# Mutating a nanobody against a bacterial helix-turn-helix protein

A glycine, the one amino acid without a side chain, sits just past the end of a helix in our target, a bacterial HTH cro/C1-type domain-containing protein. With its neighbors it offers a patch of backbone and small or nonpolar side chains, and this formed one part of the site approached by a 126-residue nanobody.

Target sequence: MHLKKIIQLVKDRRESLQVTQEALAELSGVGLRTLKQFESGKGNPTLSTVQHIADALGMEVTLTIKDLRTDQ

Starting nanobody: QVQLQESGGGLVAAGGSLRLSCAASGNLSLFFAVGWYRQAPGKERELVASINVWRSTDYADSVKGRFTISRDNAKNTVYLAMASLKPEDTAVYYCAAASPAGARRRRLDESSYQYWGQGTQVTVSS

Predicted complex (target, then binder):
């Protein structure tokens, strides 16, 4: 579930910046084939892979403690 | 091999405007940062403006509000729009690009840029 959201956020960010998948692979140090599989929703990427991709796009991966208030 | 070529320099009256272009021979999105440096006669080369892959910009204090850098990855071109030009803006303007390896630091400096154009002269007459 949440992986699909992460993939979409990354893809939207990459496209908004006009960065090709080839360029993102170079910027992140992640292989191009791995990046293509990630964006297609195939495989089970490591957290390290997601972090490298996010860093290259000026994004960060964080965890939050759930807040049971209604503000979502 | 990446080559950078500047254009748009020339002679302009004080208060005037110019737009510099920097055409890259390859995929511009492979560079973490691109920027413009300038060197006036008898002075050290200084940063004018930079823009990174996230489109975050940095400007020298002397040009803030007058110059605007932009980056068009689809056209492999970086622009410097210069307005309200002053005689002290007279210099050779260089386009420069930093690869991801050169840009890993918290802040970029001149040594972060591995690729440089030949420069284009901007002369602002009083």
């Amino acid at each position: 579930m949440h992986l699909k959201k992460i993939i979409q956020l990354v893809k939207d960010r990459r496209e908004s910046l006009q960065v090709t998948q080839e360029a993102l692979a170079e910027l992140s140090g992640v292989g191009l084939r791995t990046l293509k599989q990630f964006e297609s929703g195939k495989g089970n990427p490591t957290l390290s892979t997601v972090q490298h991709i996010a860093d290259a796009l000026g994004m960060e991966v964080t965890l939050t403690i759930k807040d049971l208030r209604t503000d979502q | 091999q990446v080559q950078l070529q500047e254009s748009g320099g020339g002679l302009v009256a004080a208060g005037g405007s110019l737009r510099l272009s920097c055409a890259a021979s390859g995929n511009l999105s492979l560079f973490f940062a691109v920027g413009w440096y300038r060197q006036a006669p008898g002075k050290e080369r200084e940063l004018v403006a930079s823009i990174n892959v996230w489109r975050s910009t940095d400007y020298a204090d002397s040009v803030k509000g007058r110059f605007t850098i932009s980056r068009d990855n689809a056209k492999n071109t970086v622009y410097l729009a210069m307005a309200s030009l002053k005689p002290e803006d007279t210099a050779v303007y260089y386009c420069a690009a930093a690869s991801p390896a050169g840009a890993r630091r918290r802040r970029l400096d001149e040594s972060s840029y591995q690729y440089w154009g030949q420069g284009t002269q901007v002369t602002v007459s009083s």

Nothing was measured in the lab: the structures were predicted, and each effect was judged from those predictions. Residues are numbered sequentially along each chain, without an antibody numbering scheme.

In the starting model, Trp54 in the nanobody's CDR2 loop lay against target Ala56, Leu57 and that glycine, Gly58. The nanobody's Arg55 and framework Asn73 engaged the target around Leu17 and Gln18. Its CDR1 loop ran along target Val19, Thr20, Ala23 and Glu26, while Pro100 in CDR3 met target Leu27. Each mutant was made from the working design, meaning the best one up to that point, and compared with it.

## Trp54 to Tyr

Changing Trp54 to Tyr in CDR2 was predicted to impair binding severely. Tryptophan had covered target Ala56, Leu57 and Gly58 and hydrogen-bonded to the backbone of Ala56. The tyrosine mutant could not be placed reliably on the target and was dropped. Although both residues are aromatic, tyrosine has a smaller ring and carries its hydrogen-bond donor elsewhere, so it probably could not do both jobs at once.

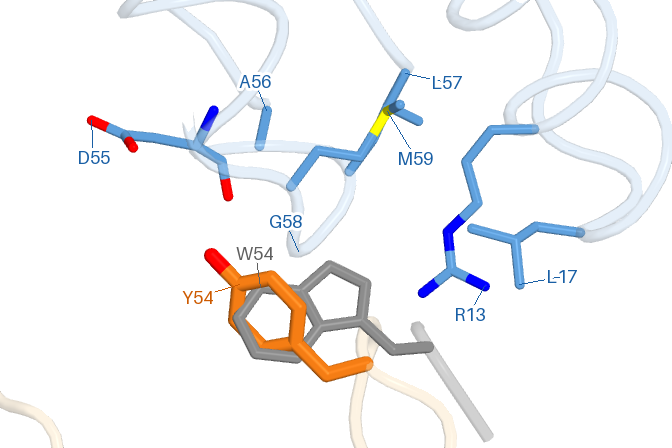
Trp54 to Tyr overlaid on the earlier pose near target Ala56, Leu57 and Gly58, with the old side chain gray, the new one orange and target residues blue. Only one of the repeated predictions is pictured each time, with dashes for its possible hydrogen bonds; some don't hold up in repeat predictions, and the text doesn't count them.

## Leu30 to Val and Ala103 to Met

Leu30 to Val in CDR1, together with Ala103 to Met in CDR3, was favored by the calculation. Leucine had rested on target Ala23 and Glu26, whereas the shorter valine met only Ala23 in this model. Ala103 had made no consistent contact, but methionine reached target Leu27. A long, flexible, nonpolar side chain is a plausible partner for leucine, though the gain cannot be assigned to either mutation alone. Both entered the working design.

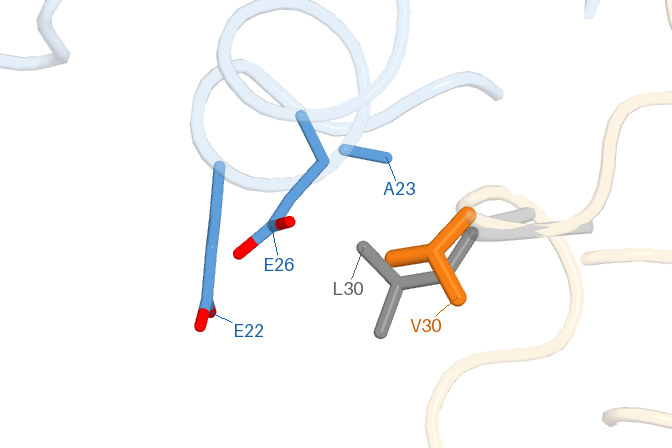
Leu30 to Val beside target Glu22, Ala23 and Glu26.

## Ser29 to Thr

The calculation disfavored Ser29 to Thr in CDR1. Threonine leaned on target Val19 as serine had, but the nanobody's nearby Asn27 lost its hydrogen bond to target Thr20. The extra methyl group may have nudged the loop out of alignment, a reminder to inspect a mutation's neighbors too. Serine stayed.

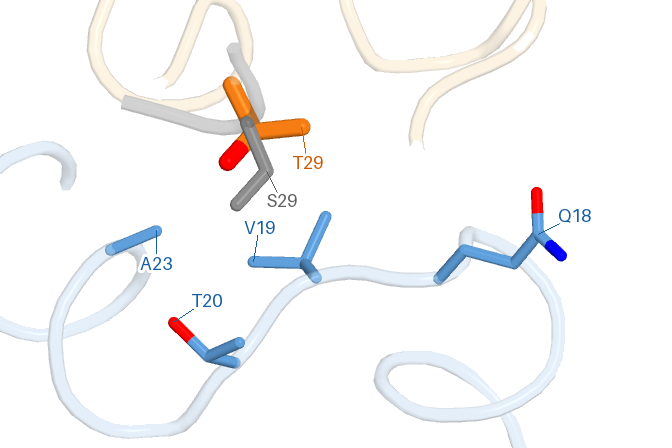
Ser29 to Thr near target Gln18, Val19, Thr20 and Ala23.

## Val53 to Ile

Val53 to Ile in CDR2 was predicted to be tolerated, with no clear gain or loss. Valine had only grazed target Leu17, Val19, Leu27 and Ala56, while the longer isoleucine settled against Val19. Either side chain seems to suit these nonpolar surroundings, and the firmer contact brought no evident benefit. The working design kept valine.

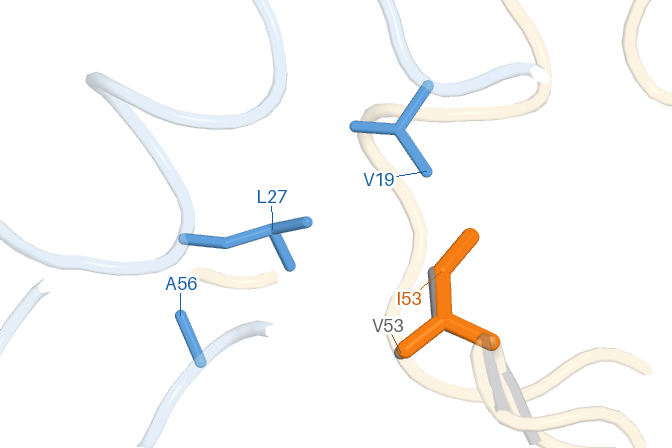
Val53 to Ile among target Val19, Leu27 and Ala56.

## Val30 to Tyr

Replacing Val30 with Tyr in CDR1 was predicted to be highly damaging. Valine had sat against Ala23 on a target helix, and with tyrosine no dependable binding arrangement emerged. Since leucine and valine had both fitted here, the likely difficulty was accommodating a large, rigid ring so close to the helix. The mutant was discarded.

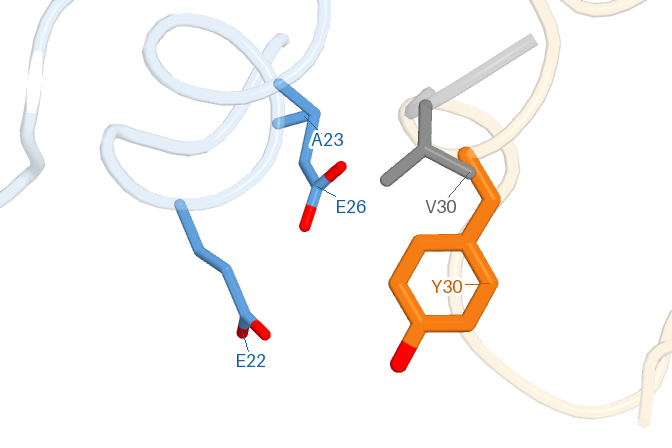
Val30 to Tyr overlaid on the earlier pose beside target Glu22, Ala23 and Glu26.

## Ser99 to Gly

Ser99 to Gly in CDR3 was predicted to improve binding. Neither residue made lasting contact with the target, yet over in CDR1, Ser29 gained a hydrogen bond to the backbone of target Thr20. Glycine permits backbone angles that other residues resist, so it may have let the nanobody settle differently, although the contacts do not show how. Gly99 was carried forward.

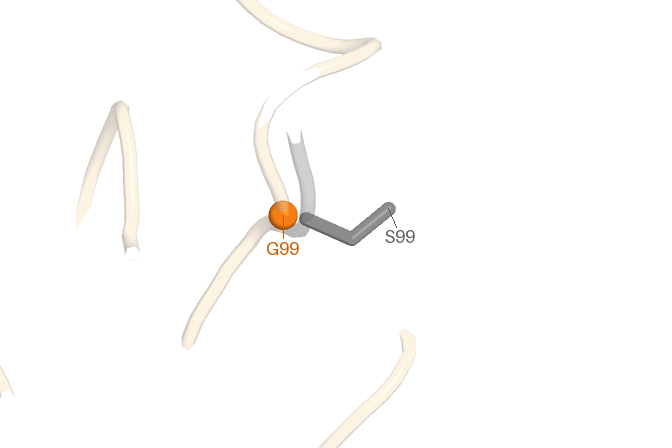
Ser99 to Gly, with no target residue near enough to be drawn.

## Arg55 to Gly and Met103 to Leu

The pairing of Arg55 to Gly in CDR2 with Met103 to Leu in CDR3 was strongly disfavored by the calculation. Arginine had lain along target Leu17 and hydrogen-bonded to Gln18 and the backbone of Ser16. Glycine replaced none of this. Met103, which in the working design now rested on target Ala56, gave way to a leucine touching Asp55 and Ala56.

Elsewhere, the nanobody's Ser29 lost its hold on target Val19 and Thr20, and its Asn73 no longer pressed against target Gln18. Removing arginine is the more persuasive explanation, since its long stem and polar tip suit a helix end with both nonpolar surface and available backbone oxygens. Neither mutation was tested alone, however, and neither was kept.

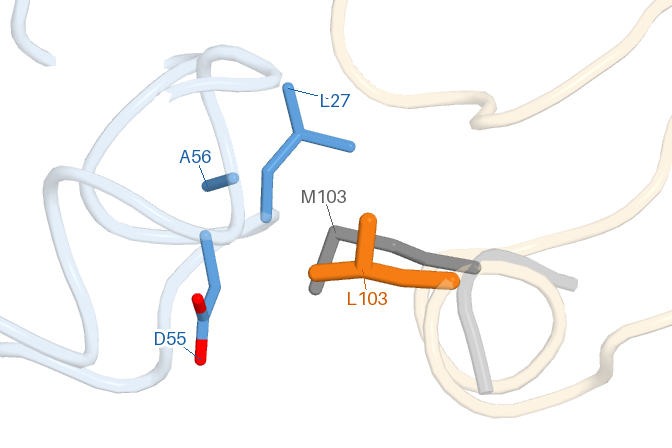
Met103 to Leu near target Leu27, Asp55 and Ala56.

## Ser29 to Gly and Pro100 to Tyr

A large loss of binding was predicted for Ser29 to Gly in CDR1 combined with Pro100 to Tyr in CDR3. Serine had engaged target Val19 and the Thr20 backbone, and proline by now lay against both Glu26 and Leu27 of the target. The mutant had no trustworthy placement and was set aside. Glycine may have loosened one loop, or tyrosine crowded the other, but this pair could not separate those possibilities.

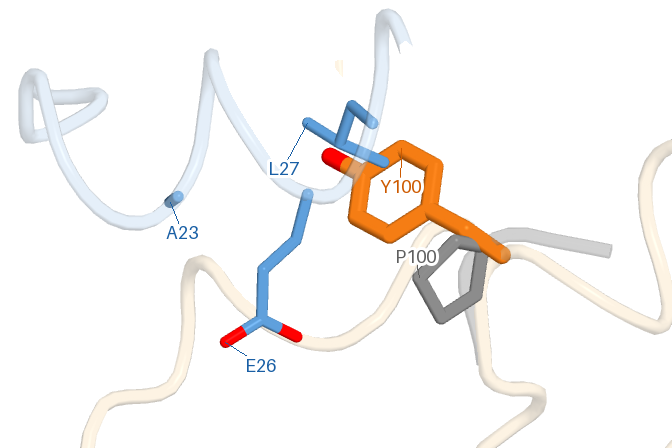
Pro100 to Tyr overlaid on the earlier pose near target Ala23, Glu26 and Leu27.

## Trp54 to Val

Trp54 to Val in CDR2 was predicted to weaken binding sharply. Where tryptophan had spanned target Ala56 through Gly58, valine left the model without a convincing complex. It is nonpolar, but has neither a broad face nor a side-chain hydrogen-bond donor. Together with the tyrosine result, this suggested a need for tryptophan's particular shape and chemistry, and Trp54 remained.

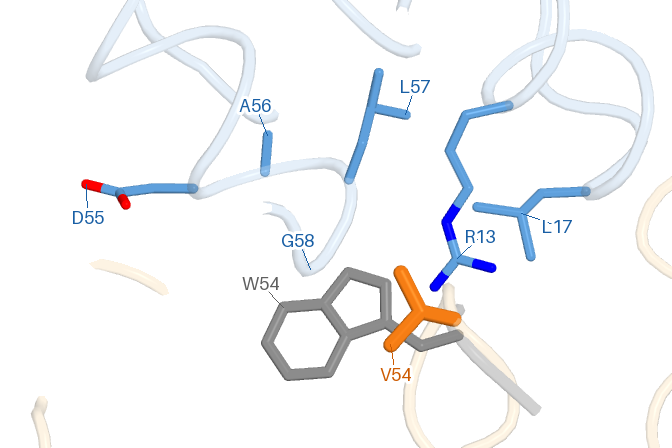
Trp54 to Val near target Leu17, Ala56, Leu57 and Gly58.

## Asn27 to Val

Asn27 to Val in CDR1 was predicted to be damaging. Asparagine had hydrogen-bonded to target Thr20, which valine's side chain cannot do, and valine merely brushed target Glu26. The nanobody's Ser29 also lost its contacts with target Val19 and Thr20, and its Asn73 lost a hydrogen bond to the backbone of target Gln18. Asn27 therefore seemed to help position this whole edge of the interface, and it was retained.

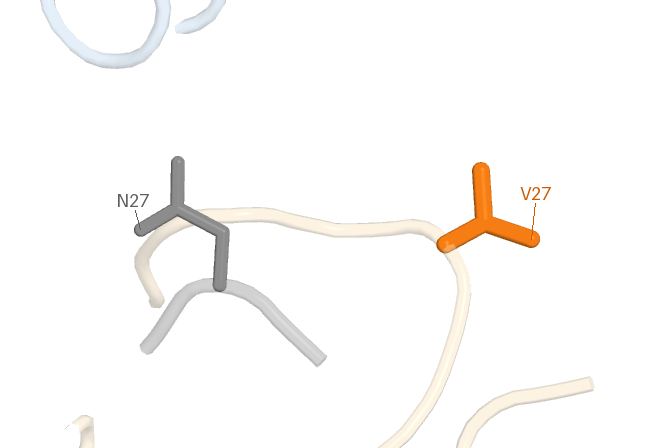
Asn27 to Val, with the old nanobody overlaid on the new pose and no target residue near enough to be drawn.

## Phe32 to Leu and Trp54 to Tyr

The calculation heavily disfavored Phe32 to Leu in CDR1 together with Trp54 to Tyr in CDR2. Phenylalanine had only skimmed target Leu27, while tryptophan had supplied the packing and hydrogen bond around target Ala56. No reliable pose was found, and the pair was dropped. Tyr54 alone had done similar harm in the starting design, so this mutant revealed little about Leu32 except that it offered no rescue.

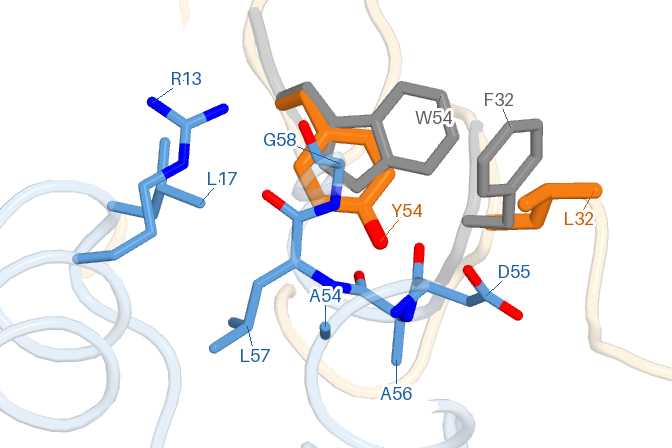
Trp54 to Tyr and Phe32 to Leu overlaid on the earlier pose, with target residues including Ala56, Leu57 and Gly58.

## Pro100 to Phe

On its own, Pro100 to Phe in CDR3 was predicted to impair binding greatly. Proline had fitted against target Glu26 and Leu27, but the phenylalanine mutant could not be docked with any certainty. Proline is compact and restrains the backbone, so an aromatic replacement may both crowd the helix and alter the loop. The same reasoning would fit the earlier mutant containing Tyr100. Proline stayed.

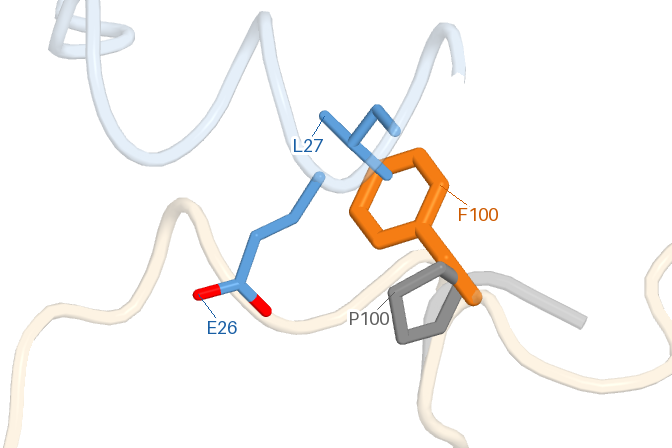
Pro100 to Phe overlaid on the earlier pose beside target Glu26 and Leu27.

## Met103 to Gln

Met103 to Gln in CDR3 was disfavored by the calculation. Methionine had nestled against target Ala56, whereas glutamine made only glancing contact with target Leu27. The two side chains have similar reach, so glutamine's polar amide was probably a poorer match for this nonpolar patch. The working design kept methionine.

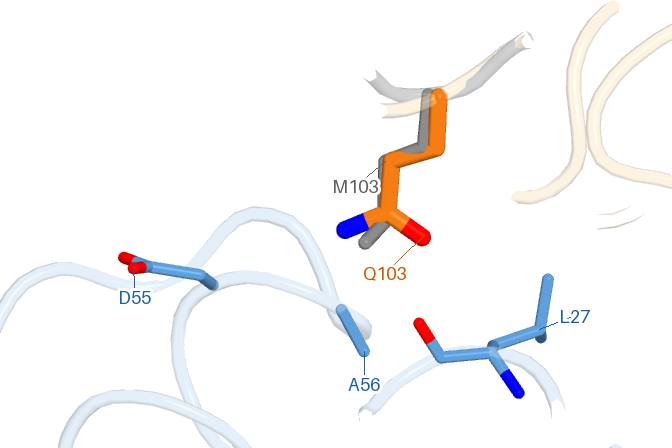
Met103 to Gln near target Leu27, Asp55 and Ala56.

## Ser29 to Gln and Trp54 to Val

Ser29 to Gln in CDR1, made alongside Trp54 to Val in CDR2, was predicted to be severely damaging. Serine had engaged target Val19 and Thr20, and tryptophan target Ala56 through Gly58. With both replaced, the model found no credible arrangement. Val54 alone had been enough to cause this, leaving the effect of Gln29 unknown. Neither mutation was adopted.

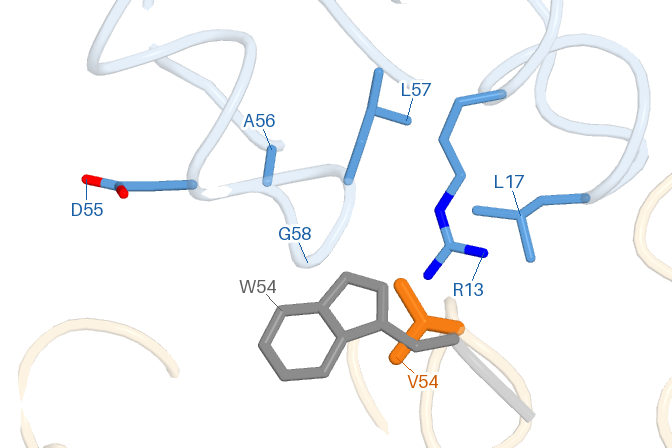
Trp54 to Val near target Asp55, Ala56, Leu57 and Gly58.

## Gly102 to Ala

Gly102 to Ala in CDR3 was predicted to be advantageous. Neither residue touched the target consistently, so the contacts do not explain the gain. Alanine restricts the backbone more than glycine and might have steadied the loop beside the nanobody's Met103. Ala102 joined the working design.

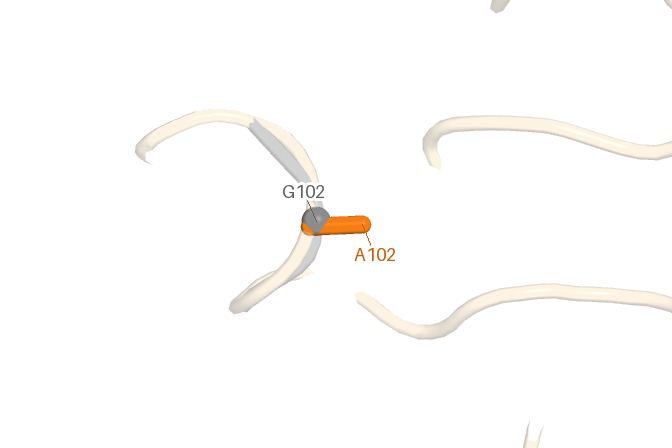
Gly102 to Ala, with no target residue near enough to be drawn.

## Val30 to Ala

The calculation was essentially indifferent to Val30 to Ala in CDR1. In the working design, valine now touched target Ala23 and Glu26, while alanine kept only Ala23. The Glu26 contact thus appeared dispensable, and a small nonpolar side chain sufficient. With nothing gained, valine remained.

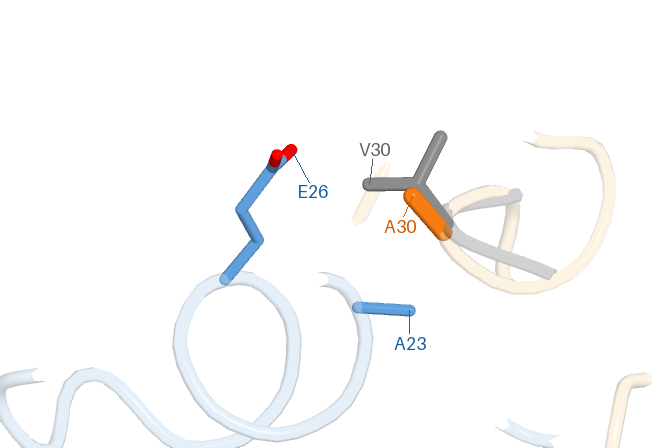
Val30 to Ala beside target Ala23 and Glu26.

## The final design

The best design overall carried Leu30 to Val, Ser99 to Gly, Gly102 to Ala and Ala103 to Met. It was predicted to bind far better than the starting nanobody, with a confidently modelled interface.

Final nanobody: QVQLQESGGGLVAAGGSLRLSCAASGNLSVFFAVGWYRQAPGKERELVASINVWRSTDYADSVKGRFTISRDNAKNTVYLAMASLKPEDTAVYYCAAAGPAAMRRRRLDESSYQYWGQGTQVTVSS

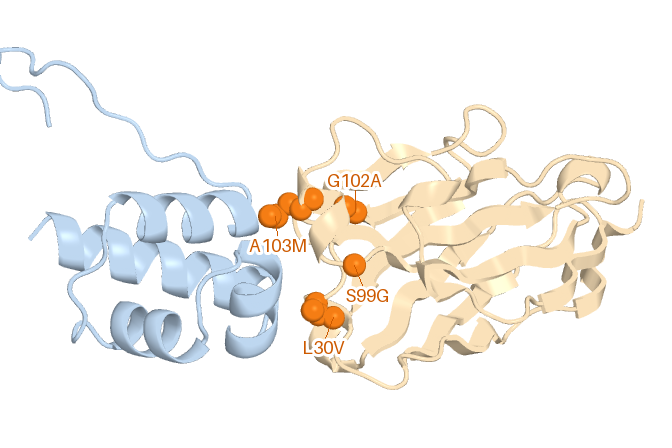
The whole final complex, with the target pale blue, the nanobody pale orange and side chains that differ from the start as orange spheres.

## What this target wants from a binder

The predictions favor a tryptophan at nanobody position 54, covering target Ala56 through Gly58 and hydrogen-bonding to the Ala56 backbone. Along the target stretch from Ser16 to Thr20, they favor hydrogen-bonding partners: the nanobody's Asn27, a small Ser29 and probably Arg55, whose removal was only tested in a pair. Framework Asn73 also contributed contacts there but was never varied.

Against the target helix bearing Ala23, Glu26 and Leu27, the predictions favor compact residues on the nanobody, with valine or alanine at position 30 and proline at 100. Its position 103 suits a flexible, nonpolar methionine near target Ala56, and position 53 accepts valine or isoleucine. Gly99 and Ala102 in CDR3 are favored without steady target contact, perhaps through loop shape.

The nanobody changes to avoid, according to the calculations, are tyrosine or valine at 54, aromatic rings at 30 or 100, valine at 27, threonine at 29 and glutamine at 103.